Side-chain requirements of a nanobody designed against a TfoX domain protein

The target is a TfoX N-terminal domain-containing protein from Chloroflexota, and the sequence used may be a single domain of it. The site of interest is a mostly helical surface that takes in a short loop.

Target sequence: MAYNQTLAERVHTILKDEGVVEKKMFGGVDYLLNGNMACGVHGENLIVRVGEERYEEILTHPLAKPFDLTGKPMTGWVEILPTGTSRDVDLAGWVRTGIAYARSLPSKK

Starting nanobody (VHH) sequence: AVQLQASGGGFVQPGGSLRLSCAASGFTPNLGRMGWFRQAPGKEREFVSSIDLLVGRTNYADSVKGRFTISRDNSKNTVYLQMNSLRAEDTATYYCAKAKGFRPFAAYIYWGQGTQVTVSS

Predicted complex (target, then binder):
């Protein structure tokens, strides 16, 4: 398996009424709101789009780290380690953070 | 200018309830940790409860677990402390505080004015 399907199912449950589109990709799944990625599951980790304004402060969270897809950190994107999503309240908090940011963006379609 | 405004203290009989509020202004919304501390006369200030404003995870001192509930309303930049089953030993000045960031040991560096809670017959 290229990504944790149990984690993805938990994320899907949180997002089922939010109007997101699920998009499966190379070893992962992304959840988009109005064409803007809010979060995704890649490998064992949750990816969350938090935006540039909040990025540096959110990185002080001990279970958040820079998301690095291409060998360089993507400013405004964080990767949440598995212990940061083990409790349902923590997972929901991160997922809703990504949804709130994506909702603040202009629609891409 | 950053500000924390605590309110909701008062006099209550043992077994009673009070709800404290702490309104935050001048901070980036929904980031960091906020908490409640208390100090009785002649004692050191002690931790009561905290909440992670981003994900909502809570922590409690053992002495208040099961009786106190911290919560937040991020749309109002406010945290609450619901205090039930109050005891005489809960009598103290209660302070709202905010840490900068999320680090586990980051100091609480922003403090509100205290609000007095008195539990007495």
């Amino acid at each position: 398996m290229a990504y944790n399907q149990t984690l993805a199912e938990r994320v899907h449950t949180i997002l089922k009424d939010e109007g997101v589109v699920e998009k499966k990709m190379f070893g992962g799944v992304d959840y988009l709101l109005n064409g803007n990625m809010a979060c995704g599951v890649h490998g064992e980790n949750l990816i969350v789009r938090v935006g540039e304004e909040r990025y540096e402060e959110i990185l002080t969270h001990p279970l958040a780290k820079p998301f690095d897809l291409t060998g360089k950190p993507m400013t405004g994107w964080v990767e949440i380690l598995p212990t940061g999503t083990s409790r349902d309240v923590d997972l929901a908090g991160w997922v809703r953070t990504g949804i709130a940011y994506a909702r603040s963006l202009p629609s891409k379609k | 200018a950053v500000q924390l405004q605590a309110s909701g203290g008062g006099f209550v009989q043992p077994g009673g309830s009070l709800r404290l509020s702490c309104a935050a202004s001048g901070f980036t919304p929904n980031l960091g940790r906020m908490g409640w501390f208390r100090q009785a006369p002649g004692k050191e200030r002690e931790f009561v409860s905290s909440i992670d404003l981003l994900v909502g995870r809570t922590n409690y001192a053992d002495s208040v677990k099961g009786r106190f509930t911290i919560s937040r309303d991020n749309s109002k930049n406010t945290v609450y402390l619901q205090m039930n089953s109050l005891r005489a030993e809960d009598t103290a000045t209660y302070y709202c505080a905010k840490a900068k960031g999320f680090r586990p040991f980051a100091a609480y560096i922003y403090w509100g004015q205290g609000t007095q809670v008195t539990v007495s017959s």

Residues are numbered sequentially along each chain, not by an antibody scheme. All structures and changes in binding described here are computed by a predictive model, with no laboratory measurement. Each trial mutates the best design so far, called the working design, and is compared with it.

Trial 1 combines N30G in CDR1 with V55L in CDR2 and scores above the starting nanobody. The model cannot place the starting sequence with confidence, but now L55 rests against target H61, D90, G93 and W94, while G30 makes no consistent contact. The larger hydrophobic side chain may help, although neither mutation is tested alone. This variant becomes the working design.

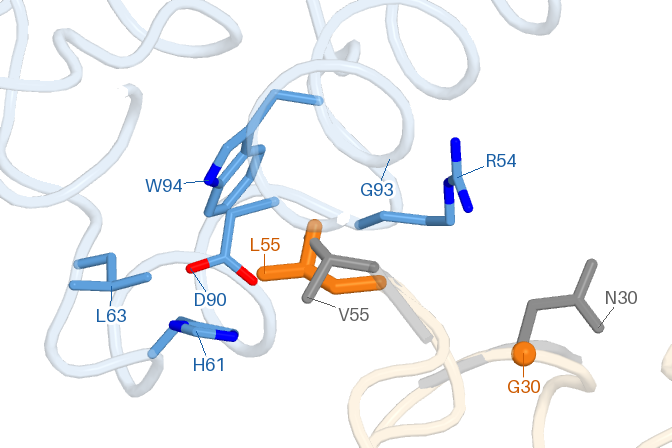
V55L and N30G with target R54, H61, D90 and W94, showing old side chains in gray, new ones in orange and target residues in blue. Only one of the repeated predictions is pictured each time, with dashes for its possible hydrogen bonds; the discussion ignores those that don't recur across predictions.

In trial 2, L55I brings a predicted gain and is kept. Isoleucine retains the packing against target D90, G93 and W94 but no longer meets H61. Since the two side chains are isomers, shape is the likely cause: branching nearer the backbone may better suit the surface around the target's glycine.

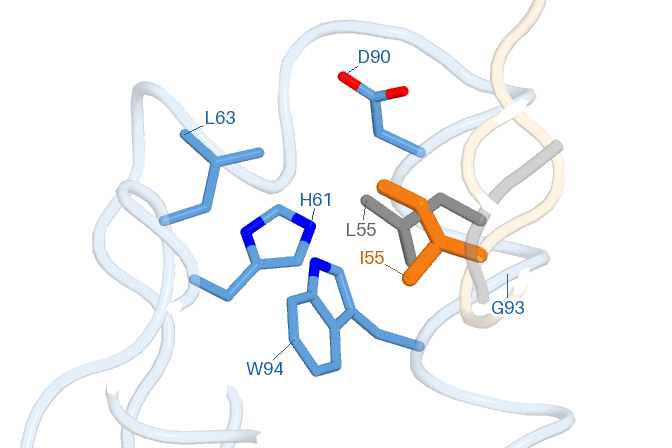
L55I beside target H61, D90, G93 and W94.

Trial 3 pairs D52P in CDR2 with F102E in CDR3 and scores far below the working design. Beforehand, D52 hydrogen bonds to target H61, and F102 lies against target E57 and H61; afterwards, no reliable complex emerges. Proline cannot supply that hydrogen bond, and glutamate would put negative charge near E57, so either could be responsible.

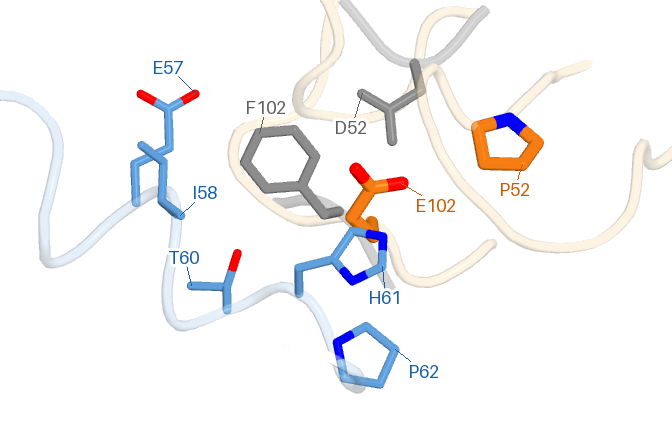
D52P and F102E near target E57, T60 and H61.

Trial 4, with L31H in CDR1 and L54E in CDR2, gives a large predicted loss. Binder L31 ordinarily touches target R54, E57 and I58. Binder L54 nestles against target I58, W94 and T97, with a backbone hydrogen bond to T97. The variant has no dependable placement, plausibly because polar groups are poor substitutes in this nonpolar packing.

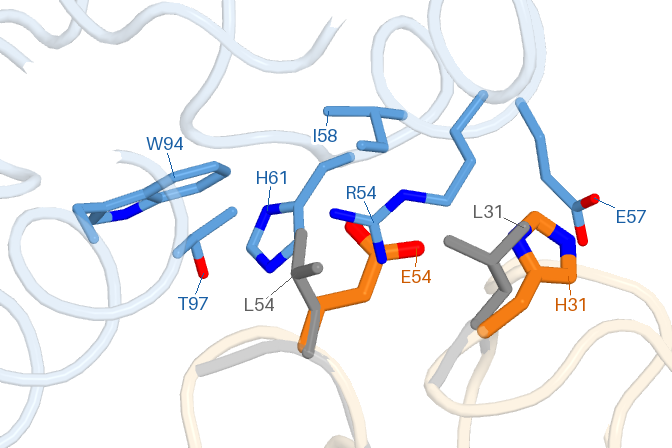
L31H and L54E overlaid on the earlier pose, with target R54, E57, I58, W94 and T97.

With G56M in CDR2 and F102Y, the variant in trial 5 is much less likely to bind, by the model. In the working design G56 only grazes target V89, while F102 meets target E57 and H61. Both mutations add bulk, but the variant's position is too uncertain to show whether either is crowded.

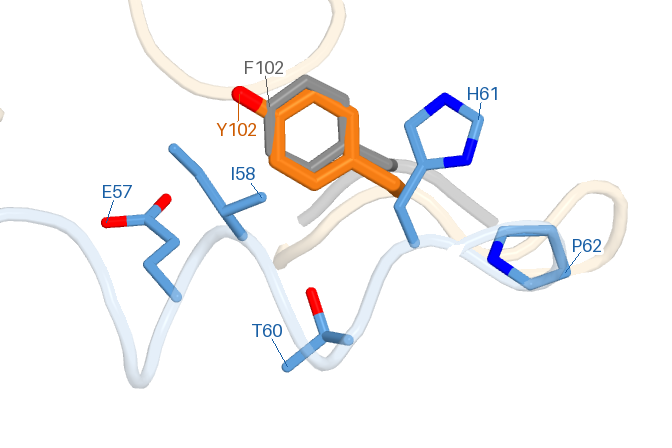
F102Y alongside target E57, T60 and H61.

Trial 6 introduces L31N and L54I, and the predicted loss is large. The leucines' packing across target R54, E57, I58, W94 and T97 gives way to an unresolved interface. Asparagine is shorter and more polar than leucine, and isoleucine is differently branched, but their effects cannot be separated.

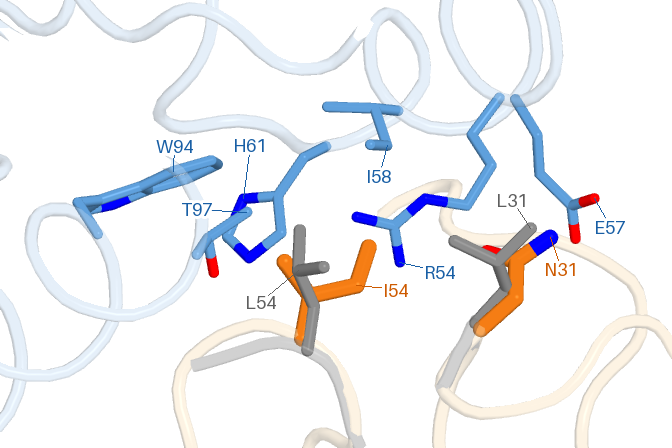
L31N and L54I superimposed on the earlier pose, among target R54, E57, I58, W94 and T97.

L31Q alone, in trial 7, scores far below the working design. The model no longer settles on a complex. Although target R54 and E57 are charged, leucine probably uses their hydrocarbon stems, together with I58, as a nonpolar surface that suits an amide poorly.

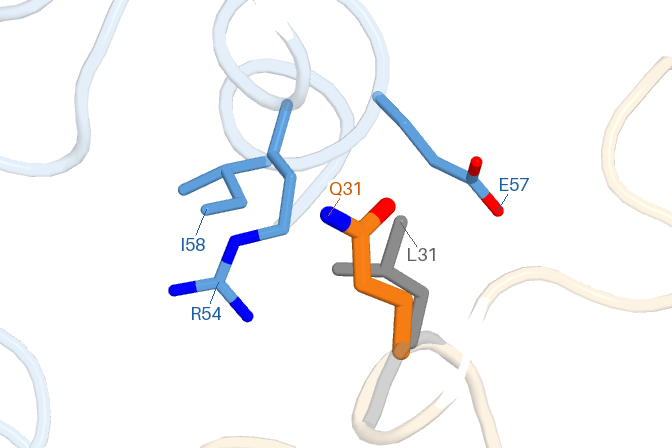
L31Q laid onto the earlier pose, beside target R54, E57 and I58.

In trial 8, I55Y produces a large predicted loss. Isoleucine fits against target D90, G93 and W94, whereas the tyrosine variant cannot be placed reliably. An aromatic ring with a hydroxyl may be too large or too polar for this spot.

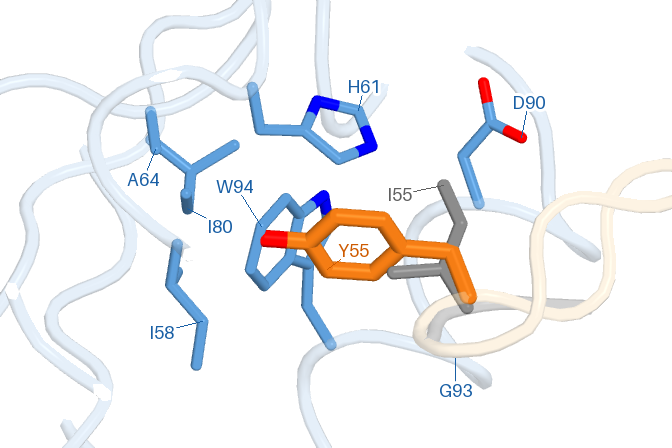
I55Y overlaid on the earlier pose, with target residues including H61, D90, G93 and W94.

Trial 9 makes F102Y by itself and scores below the working design. Tyrosine preserves the contacts with target E57 and H61 and also reaches T60, so touching more residues is not necessarily favorable. The hydroxyl may be awkward to accommodate. The loss is milder than in trial 5, suggesting that G56M does additional harm there.

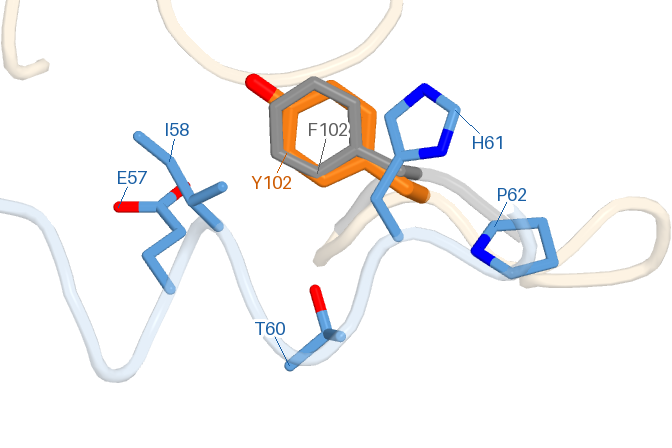
F102Y with target E57, I58, T60, H61 and P62.

F102H, in trial 10, makes binding much less likely by the model. The packing against target E57 and H61 is replaced by no clear arrangement. Histidine is smaller and more polar than phenylalanine, so a ring alone appears insufficient.

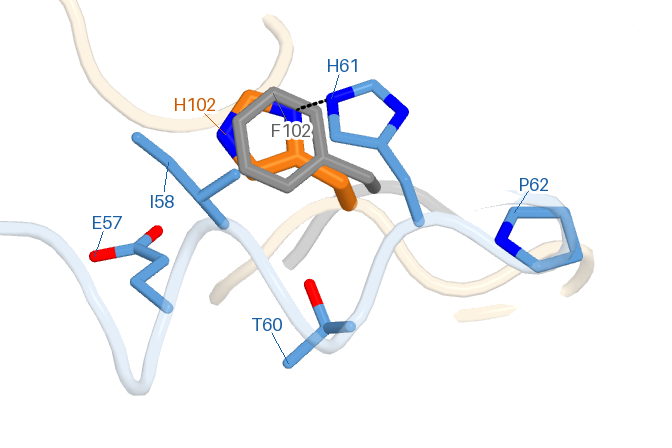
F102H near target E57, T60 and H61.

Trial 11 tests D52N, with a large predicted loss. Aspartate hydrogen bonds to target H61, while the similarly sized asparagine leaves the complex uncertain. The negative carboxylate is probably a better partner for this histidine than a neutral amide, which is also consistent with the D52P variant.

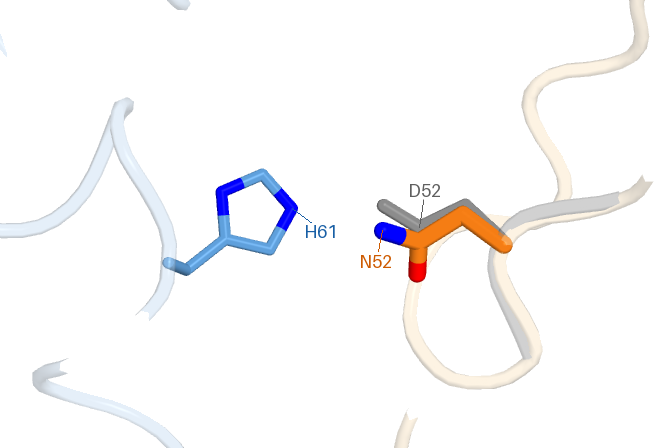
D52N superimposed on the earlier pose, next to target H61.

In trial 12, L31I scores above the working design and replaces it. I31 still meets target R54 and E57 but gives up I58. Nearby, binder T28 now leans on target R54 and binder P29 gains a backbone hydrogen bond to it, while F102 loses its contact with target E57. Isoleucine may let CDR1 settle more favorably while keeping the hydrophobic character that histidine, asparagine and glutamine lack.

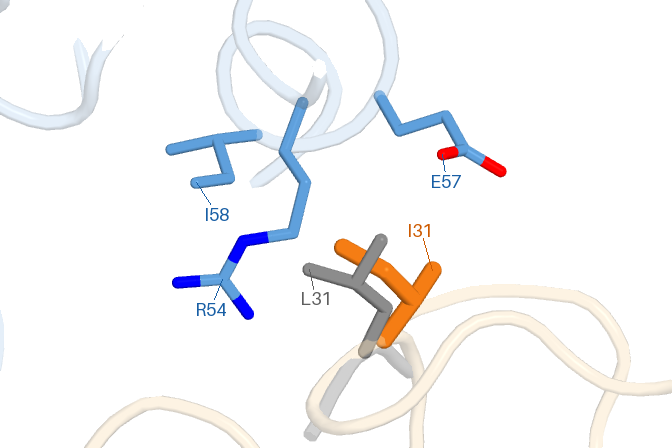
L31I with target R54, E57 and I58.

Trial 13 joins G30E with F102L and scores far below the working design. Before mutation G30 just brushes target R54 and F102 rests on target H61; afterwards the model finds no convincing fit. Losing glycine's flexibility or phenylalanine's flat ring could each account for this, despite the possible attraction of glutamate to R54.

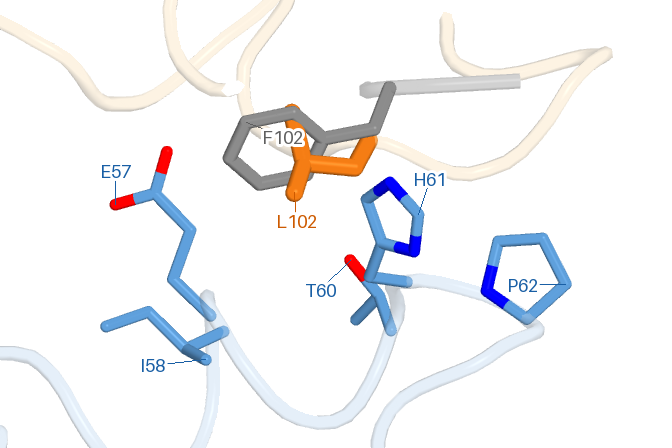
F102L beside target E57, T60, H61 and P62.

R57G in CDR2 gives a predicted loss in trial 14. Binder R57 forms a salt bridge with target D90 and lies against the like-charged target R87, whereas glycine has no lasting contact. The bridge and packing apparently outweigh the repulsion.

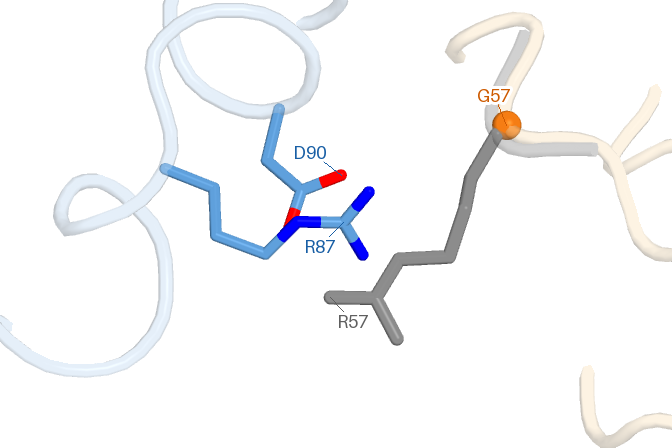
R57G near target R87 and D90.

In trial 15, I55F is much less likely to bind, by the model. The fit of isoleucine against target D90, G93 and W94 gives way to an uncertain placement. Phenylalanine lacks tyrosine's hydroxyl yet also fares badly, pointing to ring size or shape as the shared problem.

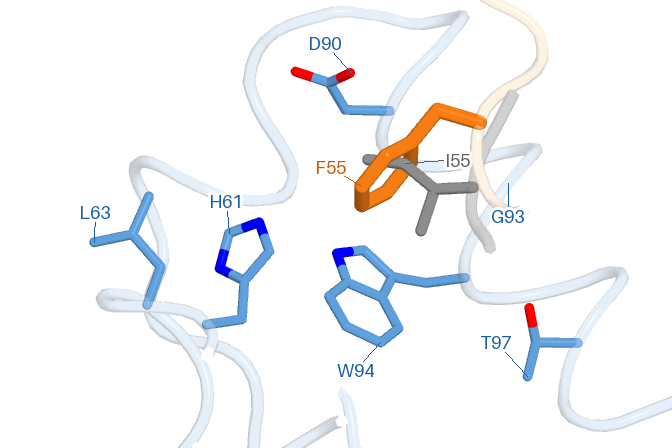
I55F among target H61, D90, G93, W94 and T97.

Trial 16 combines R57G with F105D in CDR3, yielding a predicted gain, and both are retained. The contacts of R57 with target R87 and D90 again disappear, and neither F105 nor D105 touches the target consistently. Comparison with trial 14 credits F105D, at least alongside G57, but the contacts do not explain why it helps.

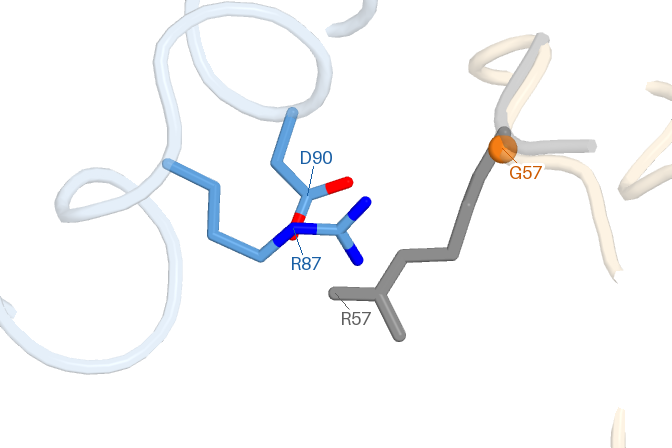
R57G with target R87 and D90.

This variant is the best overall, carrying N30G, L31I, V55I, R57G and F105D. It scores far above the starting nanobody, and its interface is predicted with moderate confidence.

Final sequence: AVQLQASGGGFVQPGGSLRLSCAASGFTPGIGRMGWFRQAPGKEREFVSSIDLLIGGTNYADSVKGRFTISRDNSKNTVYLQMNSLRAEDTATYYCAKAKGFRPDAAYIYWGQGTQVTVSS

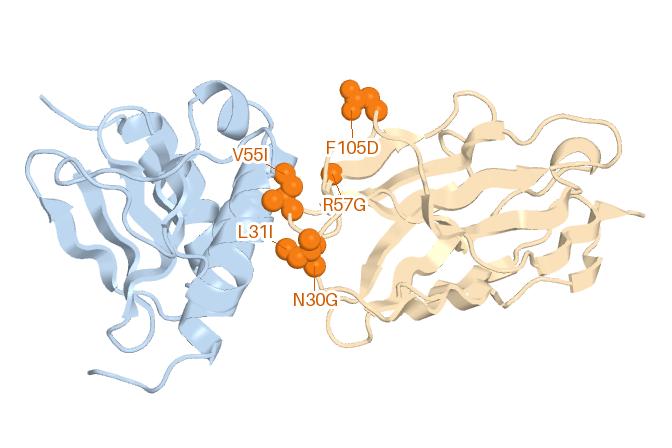
The whole final complex, with the target in pale blue, the binder in pale orange and side chains that differ from the start as orange spheres.

Against this target, the predictions favor branched aliphatic side chains in CDR2: L54 against target I58, W94 and T97, and I55 against target D90, G93 and W94. The case for L54 is less direct, since it is never mutated alone. Target H61 is best served by a hydrogen-bonding aspartate at binder position 52 and a phenylalanine at 102. In CDR1 the model prefers isoleucine at 31, which in the final complex meets target E57, while binder T28 touches target R54 and hydrogen bonds to E57, and binder P29 makes a backbone hydrogen bond to R54.

The predictions disfavor polar residues at binder position 31, aromatic rings at 55, a neutral amide at 52 and more polar rings at 102. Removing the salt bridge at 57 is unfavorable alone, and comes out ahead here only together with aspartate at 105, a position with no steady hold on the target.